The target is a bacterial SCP orthologue domain-containing protein from Raineyella.

Target sequence: MRAQRQTQKLRHTFAEELRTVEDIVVGLVPADYAAPPVHPGWDVRLLCAGALGRLTDVSAQLERPSASRPVTLERYASHLLATRHRRYDRAVDTAGQDTGPLLGDQLVAVIEDVVAGVVEGDLPALVDTGAGQLSLLDFLRVHVLELVLFHDDLARTLRAAGRQIVAPPVEATATAVRTSADILAARAPGKAIEVRIPPFAAVQIGDPVRATPGGVVAPEPAHTRGTPPAVIETDATTFLRVMSGRMSWDSAVADHGVMASGLRTDLSPLLPLIA

Starting binder sequence: MLEEIIDYVNNKFSELWAQAVSAYKQYRKNPEFAEKYKKKIEEALQKLKGVYEEFLDFLDDNGIDIDDNEDAQLVEFIYKFKLKEMKKYIRKIS

Folding the sequences together gives this model.
């Protein structure tokens, strides 16, 4: 019951962000596709080619029967990160010699298909990603996150070129932050640091230097203490850029985008942690 | 009681949104009938508003504050999404 209502909210959250991105893409003029990239190597043309490939996969994955082994959200995120270069290479191949407008049209078409499916479609409870099976809930969470990162890359690039571009809707931002925070907590389990991203999330994590994939260090029991000894606080945008490697930890701290107090608050050994 | 009203309201939202989507698709196939399909979507939009007002009246009649109820907040979120979609279709025909 609660999981079903969370899934309904995520379906509409994804649809809302997809429509927001669609409106941006519809508004692109040919010159926009060659605007100087803010995310290194990813001009607007390649950003659109990457999103086209990703959303084509989403459409196909939501329609097929699940037969894969289960994967956790954290391990799926690690897989996406480890294979990041393949998605870049695919984006280059997809773009080919296209100057951009055809890619934009194709991206709009696949967005329309995904929106129709996620708003009222009969979606599988378990989604086979090709790298393992996710619950529909976690599948939607990770793809809202990916879409918000794409939206931020696109918006930063177009704003640097003088365009006015809207931010992601608040529910998409909230989902992206909470998903990233959960991945961070799964990657570094423990109660050494409280990471706060108001108003969206707060998670407890273990010592970043000692974190091990697969969780050798057991989390502390919930009832052992009141507050953790260290605190990290940041805003949603800074958090997402730092977790994805779009902004370095050192820059975020130096620019006061991240406020850290207490011992062993340097997250850089864990970063980047999402694609 | 609240759960039953939420199911009723969400089912009505889904029906009305499907009517608007269908009318927009018919417009795309038959643009010469633009005014006919625009009116169908406008009718679905007004009914959507009416169903949501009935929901708000139910909450008020039962002393339920939407700000304190996550299930009611989800109804509002779905309503706002579908309303925005219908308004977008109307603008595209106009």
């Amino acid at each position: 019951m609660r999981a079903q209502r969370q899934t309904q909210k995520l379906r509409h959250t994804f649809a809302e962000e997809l429509r927001t991105v669609e409106d941006i893409v519809v508004g692109l003029v040919p010159a926009d596709y060659a605007a100087p990239p803010v995310h290194p190597g990813w001009d607007v043309r390649l950003l659109c080619a990457g999103a086209l490939g990703r959303l084509t996969d989403v459409s196909a994955q939501l329609e097929r029967p699940s037969a894969s082994r289960p994967v956790t959200l954290e391990r799926y995120a690690s897989h996406l990160l480890a294979t990041r270069h393949r998605r870049y290479d695919r984006a280059v191949d997809t773009a080919g010699q296209d100057t951009g407008p055809l890619l934009g049209d194709q991206l709009v078409a696949v967005i329309e298909d995904v929106v129709a499916g996620v708003v009222e479609g009969d979606l599988p409870a378990l989604v086979d990603t090709g790298a393992g099976q996710l619950s529909l809930l976690d599948f939607l969470r990770v793809h809202v996150l990916e879409l918000v990162l794409f939206h931020d890359d696109l918006a930063r690039t177009l704003r640097a070129a003088g365009r006015q571009i809207v931010a992601p809707p608040v529910e998409a931002t909230a989902t992206a932050v909470r998903t990233s925070a959960d991945i961070l907590a799964a990657r570094a389990p423990g109660k050494a640091i409280e990471v706060r991203i108001p108003p969206f999330a707060a998670v407890q994590i273990g010592d970043p230097v000692r974190a091990t994939p697969g969780g050798v260090v057991a989390p502390e029991p919930a009832h052992t203490r009141g507050t953790p000894p260290a605190v990290i606080e940041t805003d949603a945008t800074t958090f997402l850029r730092v977790m994805s490697g779009r902004m370095s930890w050192d820059s975020a701290v130096a620019d006061h985008g991240v406020m850290a107090s207490g011992l062993r608050t340097d997250l850089s050994p864990l970063l980047p942690l999402i694609a | 009681m609240l759960e039953e009203i939420i199911d009723y309201v969400n089912n009505k939202f889904s029906e009305l949104w499907a009517q608007a989507v269908s009318a927009y698709k018919q417009y795309r196939k038959n643009p010469e009938f633009a005014e006919k399909y625009k009116k169908k979507i406008e009718e679905a939009l007004q009914k959507l508003k009416g169903v949501y007002e009935e929901f708000l009246d139910f909450l008020d009649d039962n002393g339920i504050d939407i700000d304190d109820n996550e299930d009611a907040q989800l109804v509002e979120f779905i309503y706002k999404f579908k309303l925005k979609e219908m308004k977008k279709y109307i603008r595209k025909i106009s």

Every structure and outcome here is a prediction, with no measurement behind it.

Our first trial is L74->A, in the binder's third helix, where the leucine rests against the target's R5 and K9. Computed binding holds about level. Alanine keeps only K9, and R5 trades its salt bridge with binder D71 for one with binder D7. That rearrangement may offset the smaller side chain. We keep the starting design.

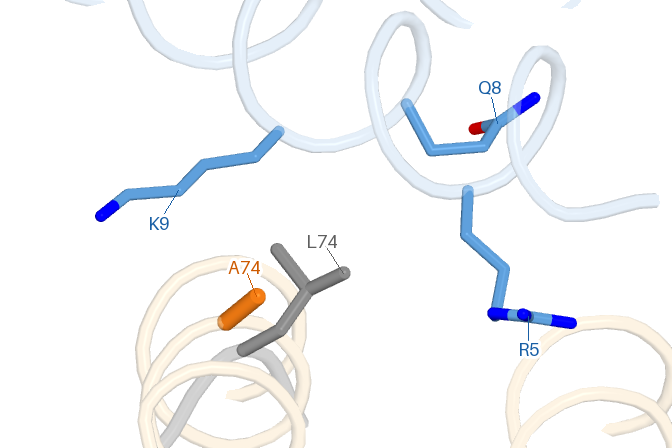
L74->A near target R5, Q8 and K9, with the old side chain gray, the new one orange and target residues blue. Here and below, any dashes link polar atoms that lie close in one sampled model; the discussion ignores those that don't recur across predictions.

Next is E3->D + D71->M + F81->I + E85->L. E3, in the first helix, grazes target M1. In the third, D71 and E85 pair with target R5 and R19, while F81 lies against target H12, A15, E16 and V119. This variant ranks far worse and cannot be placed reliably on the target. Losing the acids and the ring is a plausible cause, but we cannot separate their effects.

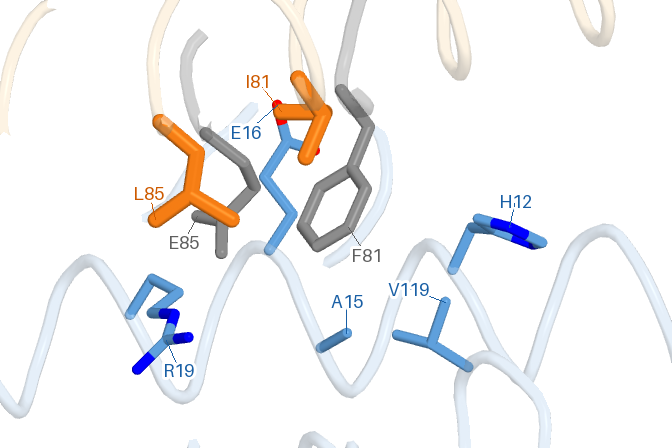
F81->I + E85->L, overlaid on the earlier design's pose, with target H12, A15, E16, R19 and V119.

Now take E85->D alone, shortening the acid that leans on target R19 and forms a salt bridge with it. Computed binding goes up. Aspartate keeps the bridge, and binder F81 now touches R19 too, so the shorter acid may hold the arginine nearer the ring. We carry D85 forward in the best design so far.

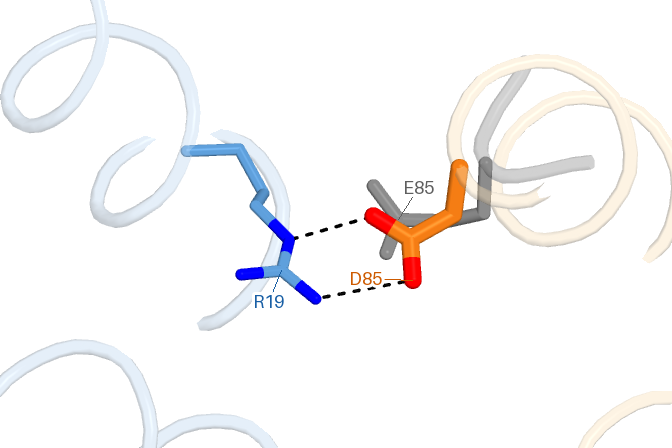
E85->D beside target R19.

In this design, E70 in the third helix forms a salt bridge with target R5. E70->Q keeps its size and removes its charge. The mutation is expected to hurt. Glutamine only brushes R5, which suggests that the attraction between opposite charges is what matters.

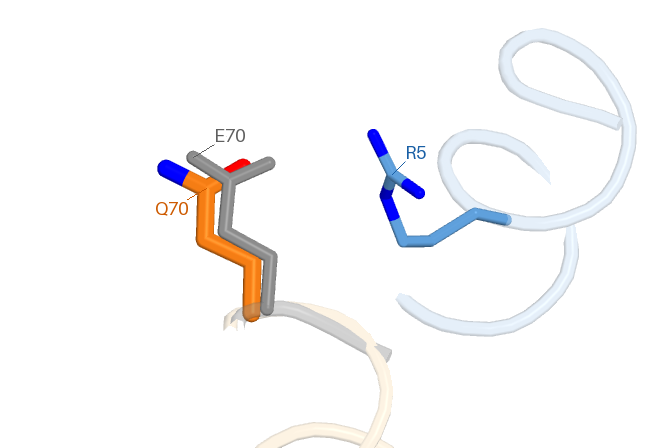
E70->Q beside target R5.

I6->V trims a first-helix residue that has no lasting contact with the target. The ranking hardly moves. Valine makes no lasting contact either, so the interface probably feels little difference, and I6 stays.

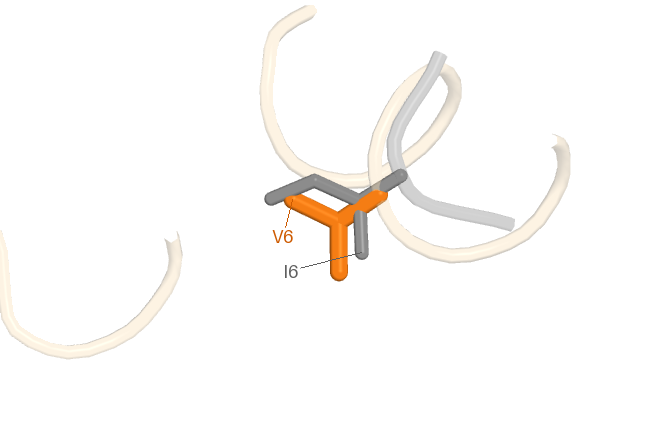
I6->V, with no target residue near enough to draw.

With E70->N, a shorter, neutral amide replaces the acid paired with target R5. The design ranks worse. Asparagine has no stable hold on the target. Both amides fall short despite their different lengths, which points to the missing charge.

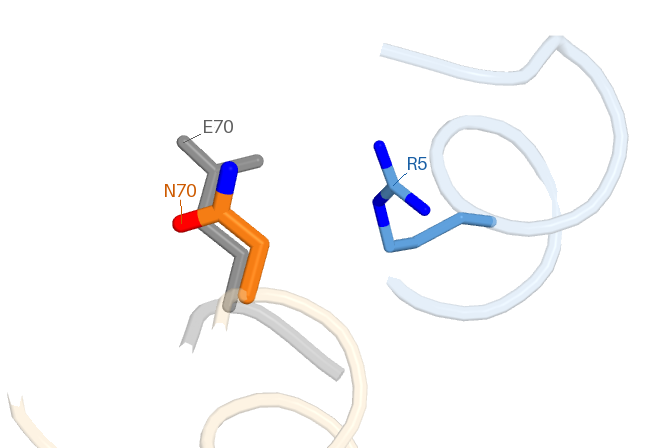
E70->N beside target R5.

Consider L74->E + K82->S + D85->E + K88->R, all in the third helix. L74 touches target R5 and K9, K82 pairs with target E120, and D85 with target R19. K88 bridges to target E22 and D23, close to the like charge of R19. Computed binding drops sharply, and no dependable pose emerges. Undoing the earlier gain at position 85 may contribute, as may losing the charge at 82, but this trial isolates neither.

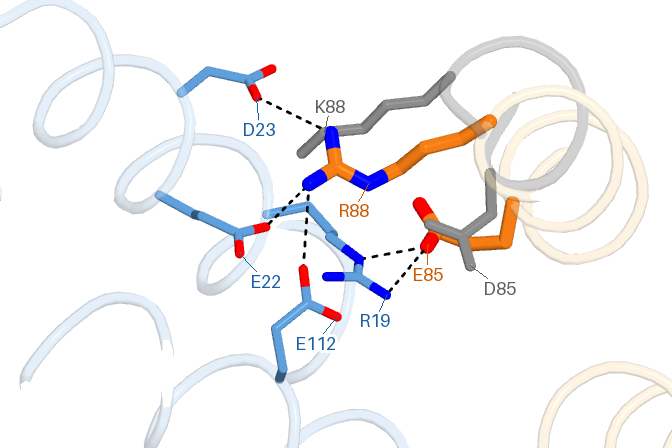
K88->R + D85->E with target R19, E22, D23 and E112.

Back in the first helix, E3->D shortens an acid that rests on target M1. It ranks about even with the best design so far. Aspartate still reaches M1, so either length seems to serve, and we leave the design as it is.

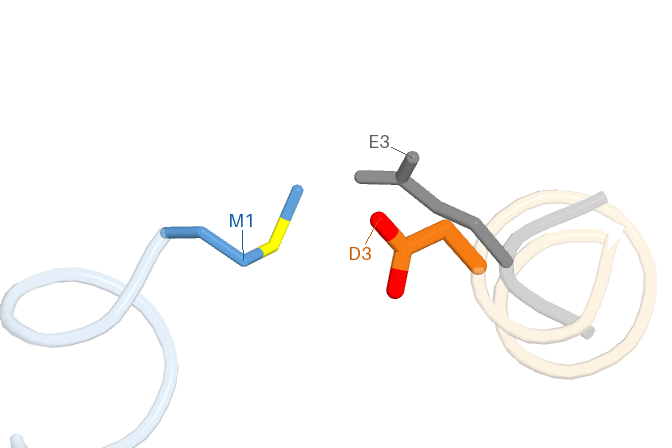
E3->D beside target M1.

K88->R on its own changes the base that pairs with target E22 and D23 near R19. Computed binding is essentially unchanged. Arginine keeps those bridges and lies against R19 despite their shared charge, while binder F77 loses touch with target E16, and binder F81 with R19. The gains and losses may cancel, and the mutation is not adopted here.

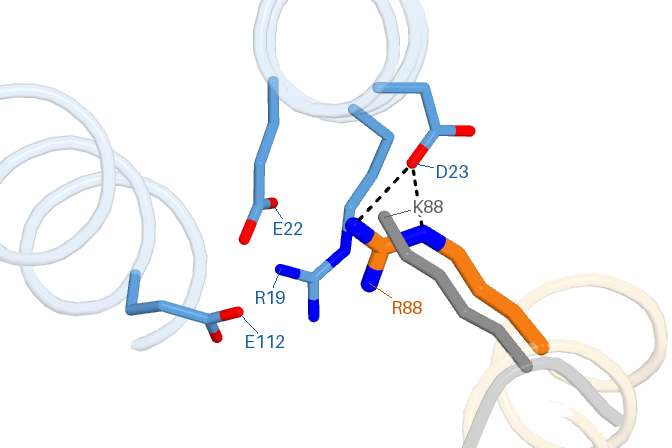
K88->R with target R19, E22, D23 and E112.

The next trial is E70->Y + D71->N + L74->F + D85->V. Binder E70 and D71 both pair with target R5, L74 sits against R5 and K9, and D85 pairs with R19. The result ranks far worse, and its position on the target is uncertain. Stripping acids away from the target's arginines is a likely cause, consistent with the single mutations at position 70, though the added bulk could also matter.

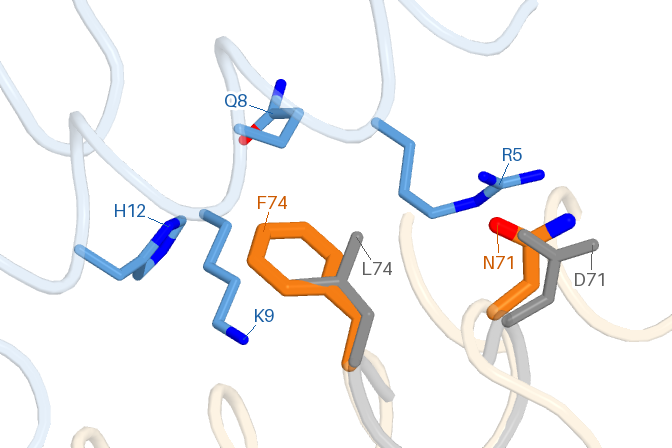
L74->F + D71->N, overlaid on the earlier design's pose, with target R5, Q8, K9 and H12.

F81->W enlarges the third-helix ring that sits among target H12, A15, E16, R19 and V119. This is expected to hurt a great deal. Tryptophan keeps most of those neighbors and hydrogen-bonds to the backbone of H12, and binder K84 gains a bridge to E16. But the ring loses R19, binder F77 loses target T13 and E16, and binder L74 loses target K9. The larger ring probably disturbs the fit along the helix more than the new polar contacts can repay.

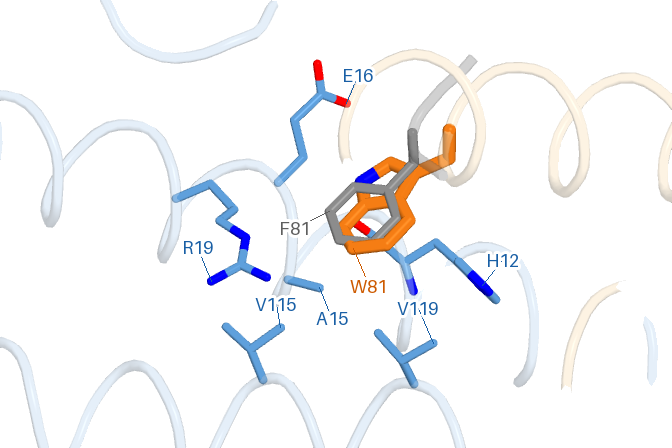
F81->W among target H12, A15, E16, R19, V115 and V119.

Now we have L74->F + F77->L + F81->L + D85->N. Along the third helix, L74 meets target R5 and K9, and F77 covers target K9, H12, T13, E16 and E171. F81 occupies the patch we just saw, and D85 pairs with R19. Computed binding falls steeply, leaving no trustworthy pose to inspect. Leucines may be poor substitutes for the flat rings, but the lost charge and the bulkier position 74 are candidates too.

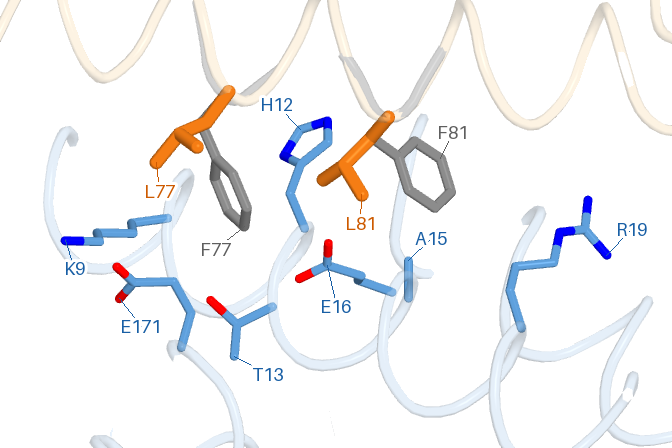
F81->L + F77->L, overlaid on the earlier design's pose, with target K9, H12, T13, A15, E16, R19 and E171.

E3->D + N10->L + D61->E + K88->R spreads its mutations across the binder. E3 touches target M1, and K88 pairs with target E22 and D23. N10 in the first helix and D61 in the second have no persistent target contact. This combination ranks better.

D3 now makes a salt bridge and a backbone hydrogen bond with target R5, and binder D7 also pairs with R5. R88 keeps the bridge to D23, loses E22 and lies against R19, while L10 and E61 still have no regular target partner. The extra acids around R5 may explain the gain. Yet E3->D and K88->R each made little difference alone, so no single mutation gets the credit. All four enter the best design so far.

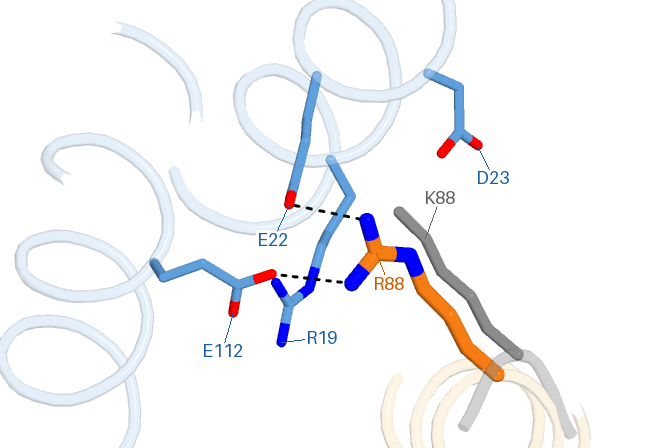
K88->R within the combined variant, with target R19, E22, D23 and E112.

On that background comes D71->E + L74->F + F81->Y + K92->E, all in the third helix. D71 pairs with target R5, L74 touches target M1, R5 and K9, F81 fills its patch around H12 and V119, and K92 pairs with target E112. The variant ranks far worse.

Target R5 loses its contacts with binder positions 3, 6 and 71, though F74 touches it and Q8. Y81 gives up target E16 and R19, and E92 sits near the like charge of target D23. Binder W17 and Y24 gain contacts, which suggests a shifted pose, but we cannot assign the loss to one mutation.

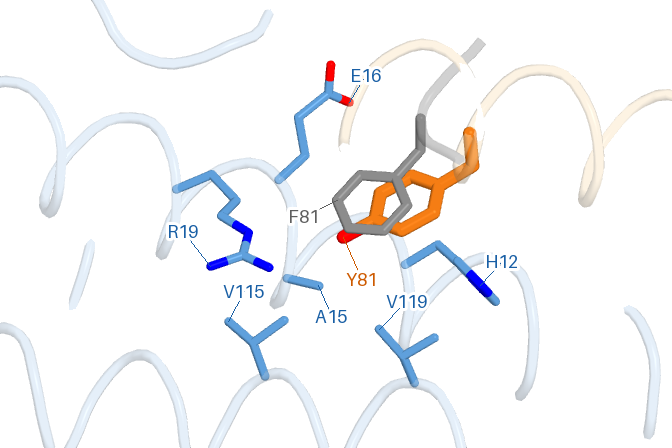
F81->Y among target H12, A15, E16, R19, V115 and V119.

E76->K reverses the charge of a third-helix residue with no sustained target contact. It is expected neither to help nor to hurt appreciably. Lysine finds no target partner either, which probably explains the indifference. We keep E76.

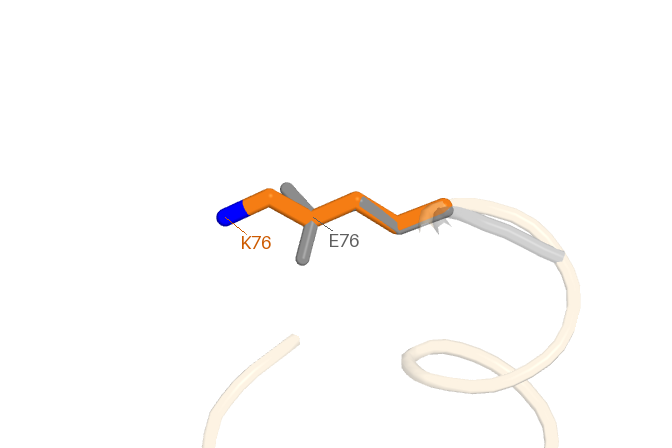
E76->K, with no target residue close enough to show.

F58->Y adds a hydroxyl to a second-helix ring that does not consistently touch the target. Computed binding stays about where it was. Tyrosine also remains out of the interface, where the hydroxyl appears to be tolerated, and F58 is retained.

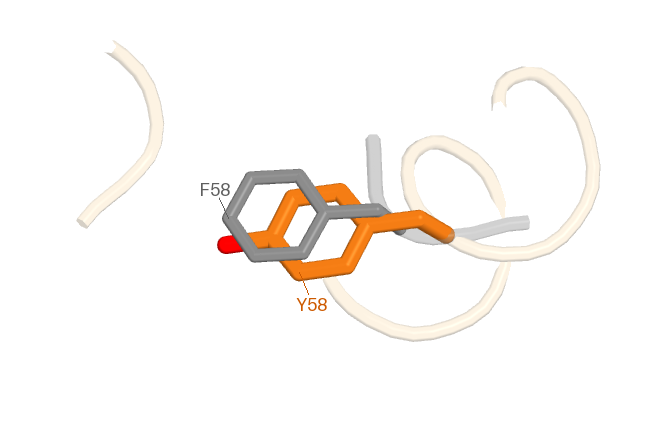
F58->Y, with no target residue in drawing range.

The best design overall is therefore the starting binder with E3->D + N10->L + D61->E + E85->D + K88->R. It ranks far better than the start, and its interface is predicted with confidence.

Final sequence: MLDEIIDYVLNKFSELWAQAVSAYKQYRKNPEFAEKYKKKIEEALQKLKGVYEEFLDFLDENGIDIDDNEDAQLVEFIYKFKLKDMKRYIRKIS

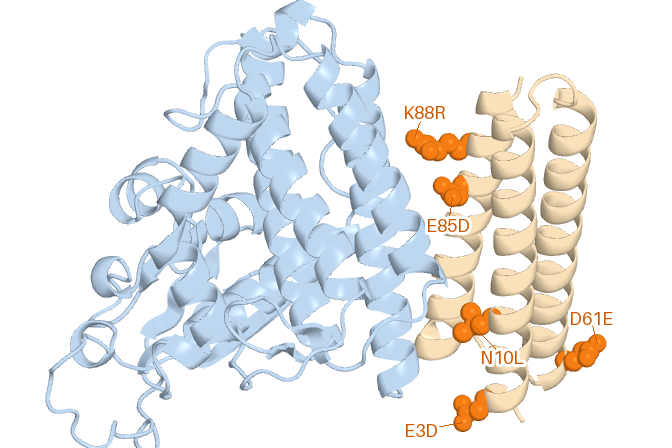
The final complex, with the target pale blue, the binder pale orange and side chains that differ from the start as orange spheres.

So what does this target want? The predictions favor a hydrophobic center, with binder F77, I78 and F81 around target H12, and binder W17 against target V119 and E120. Phenylalanine is much preferred to tryptophan at 81, while the case for F77 rests on its contacts and a combined mutation. Position 74 tolerates alanine.

Around that center, the predictions favor complementary charges. Binder acids at 3, 7 and 71 face target R5. Glutamate at 70 outranks either amide, although its bridge is not among the final design's contacts. Aspartate at 85 suits target R19 better than glutamate does. Binder K82, R88 and K92 meet target E120, D23 and E112 respectively, with lysine about as good at 88 when compared alone. Binder S14 and Y89 add hydrogen bonds to target E120 and R19.

The predictions argue against enlarging the ring at 81, neutralizing E70, or replacing several third-helix contact residues at once. Single mutations at positions without target contacts are expected to change little.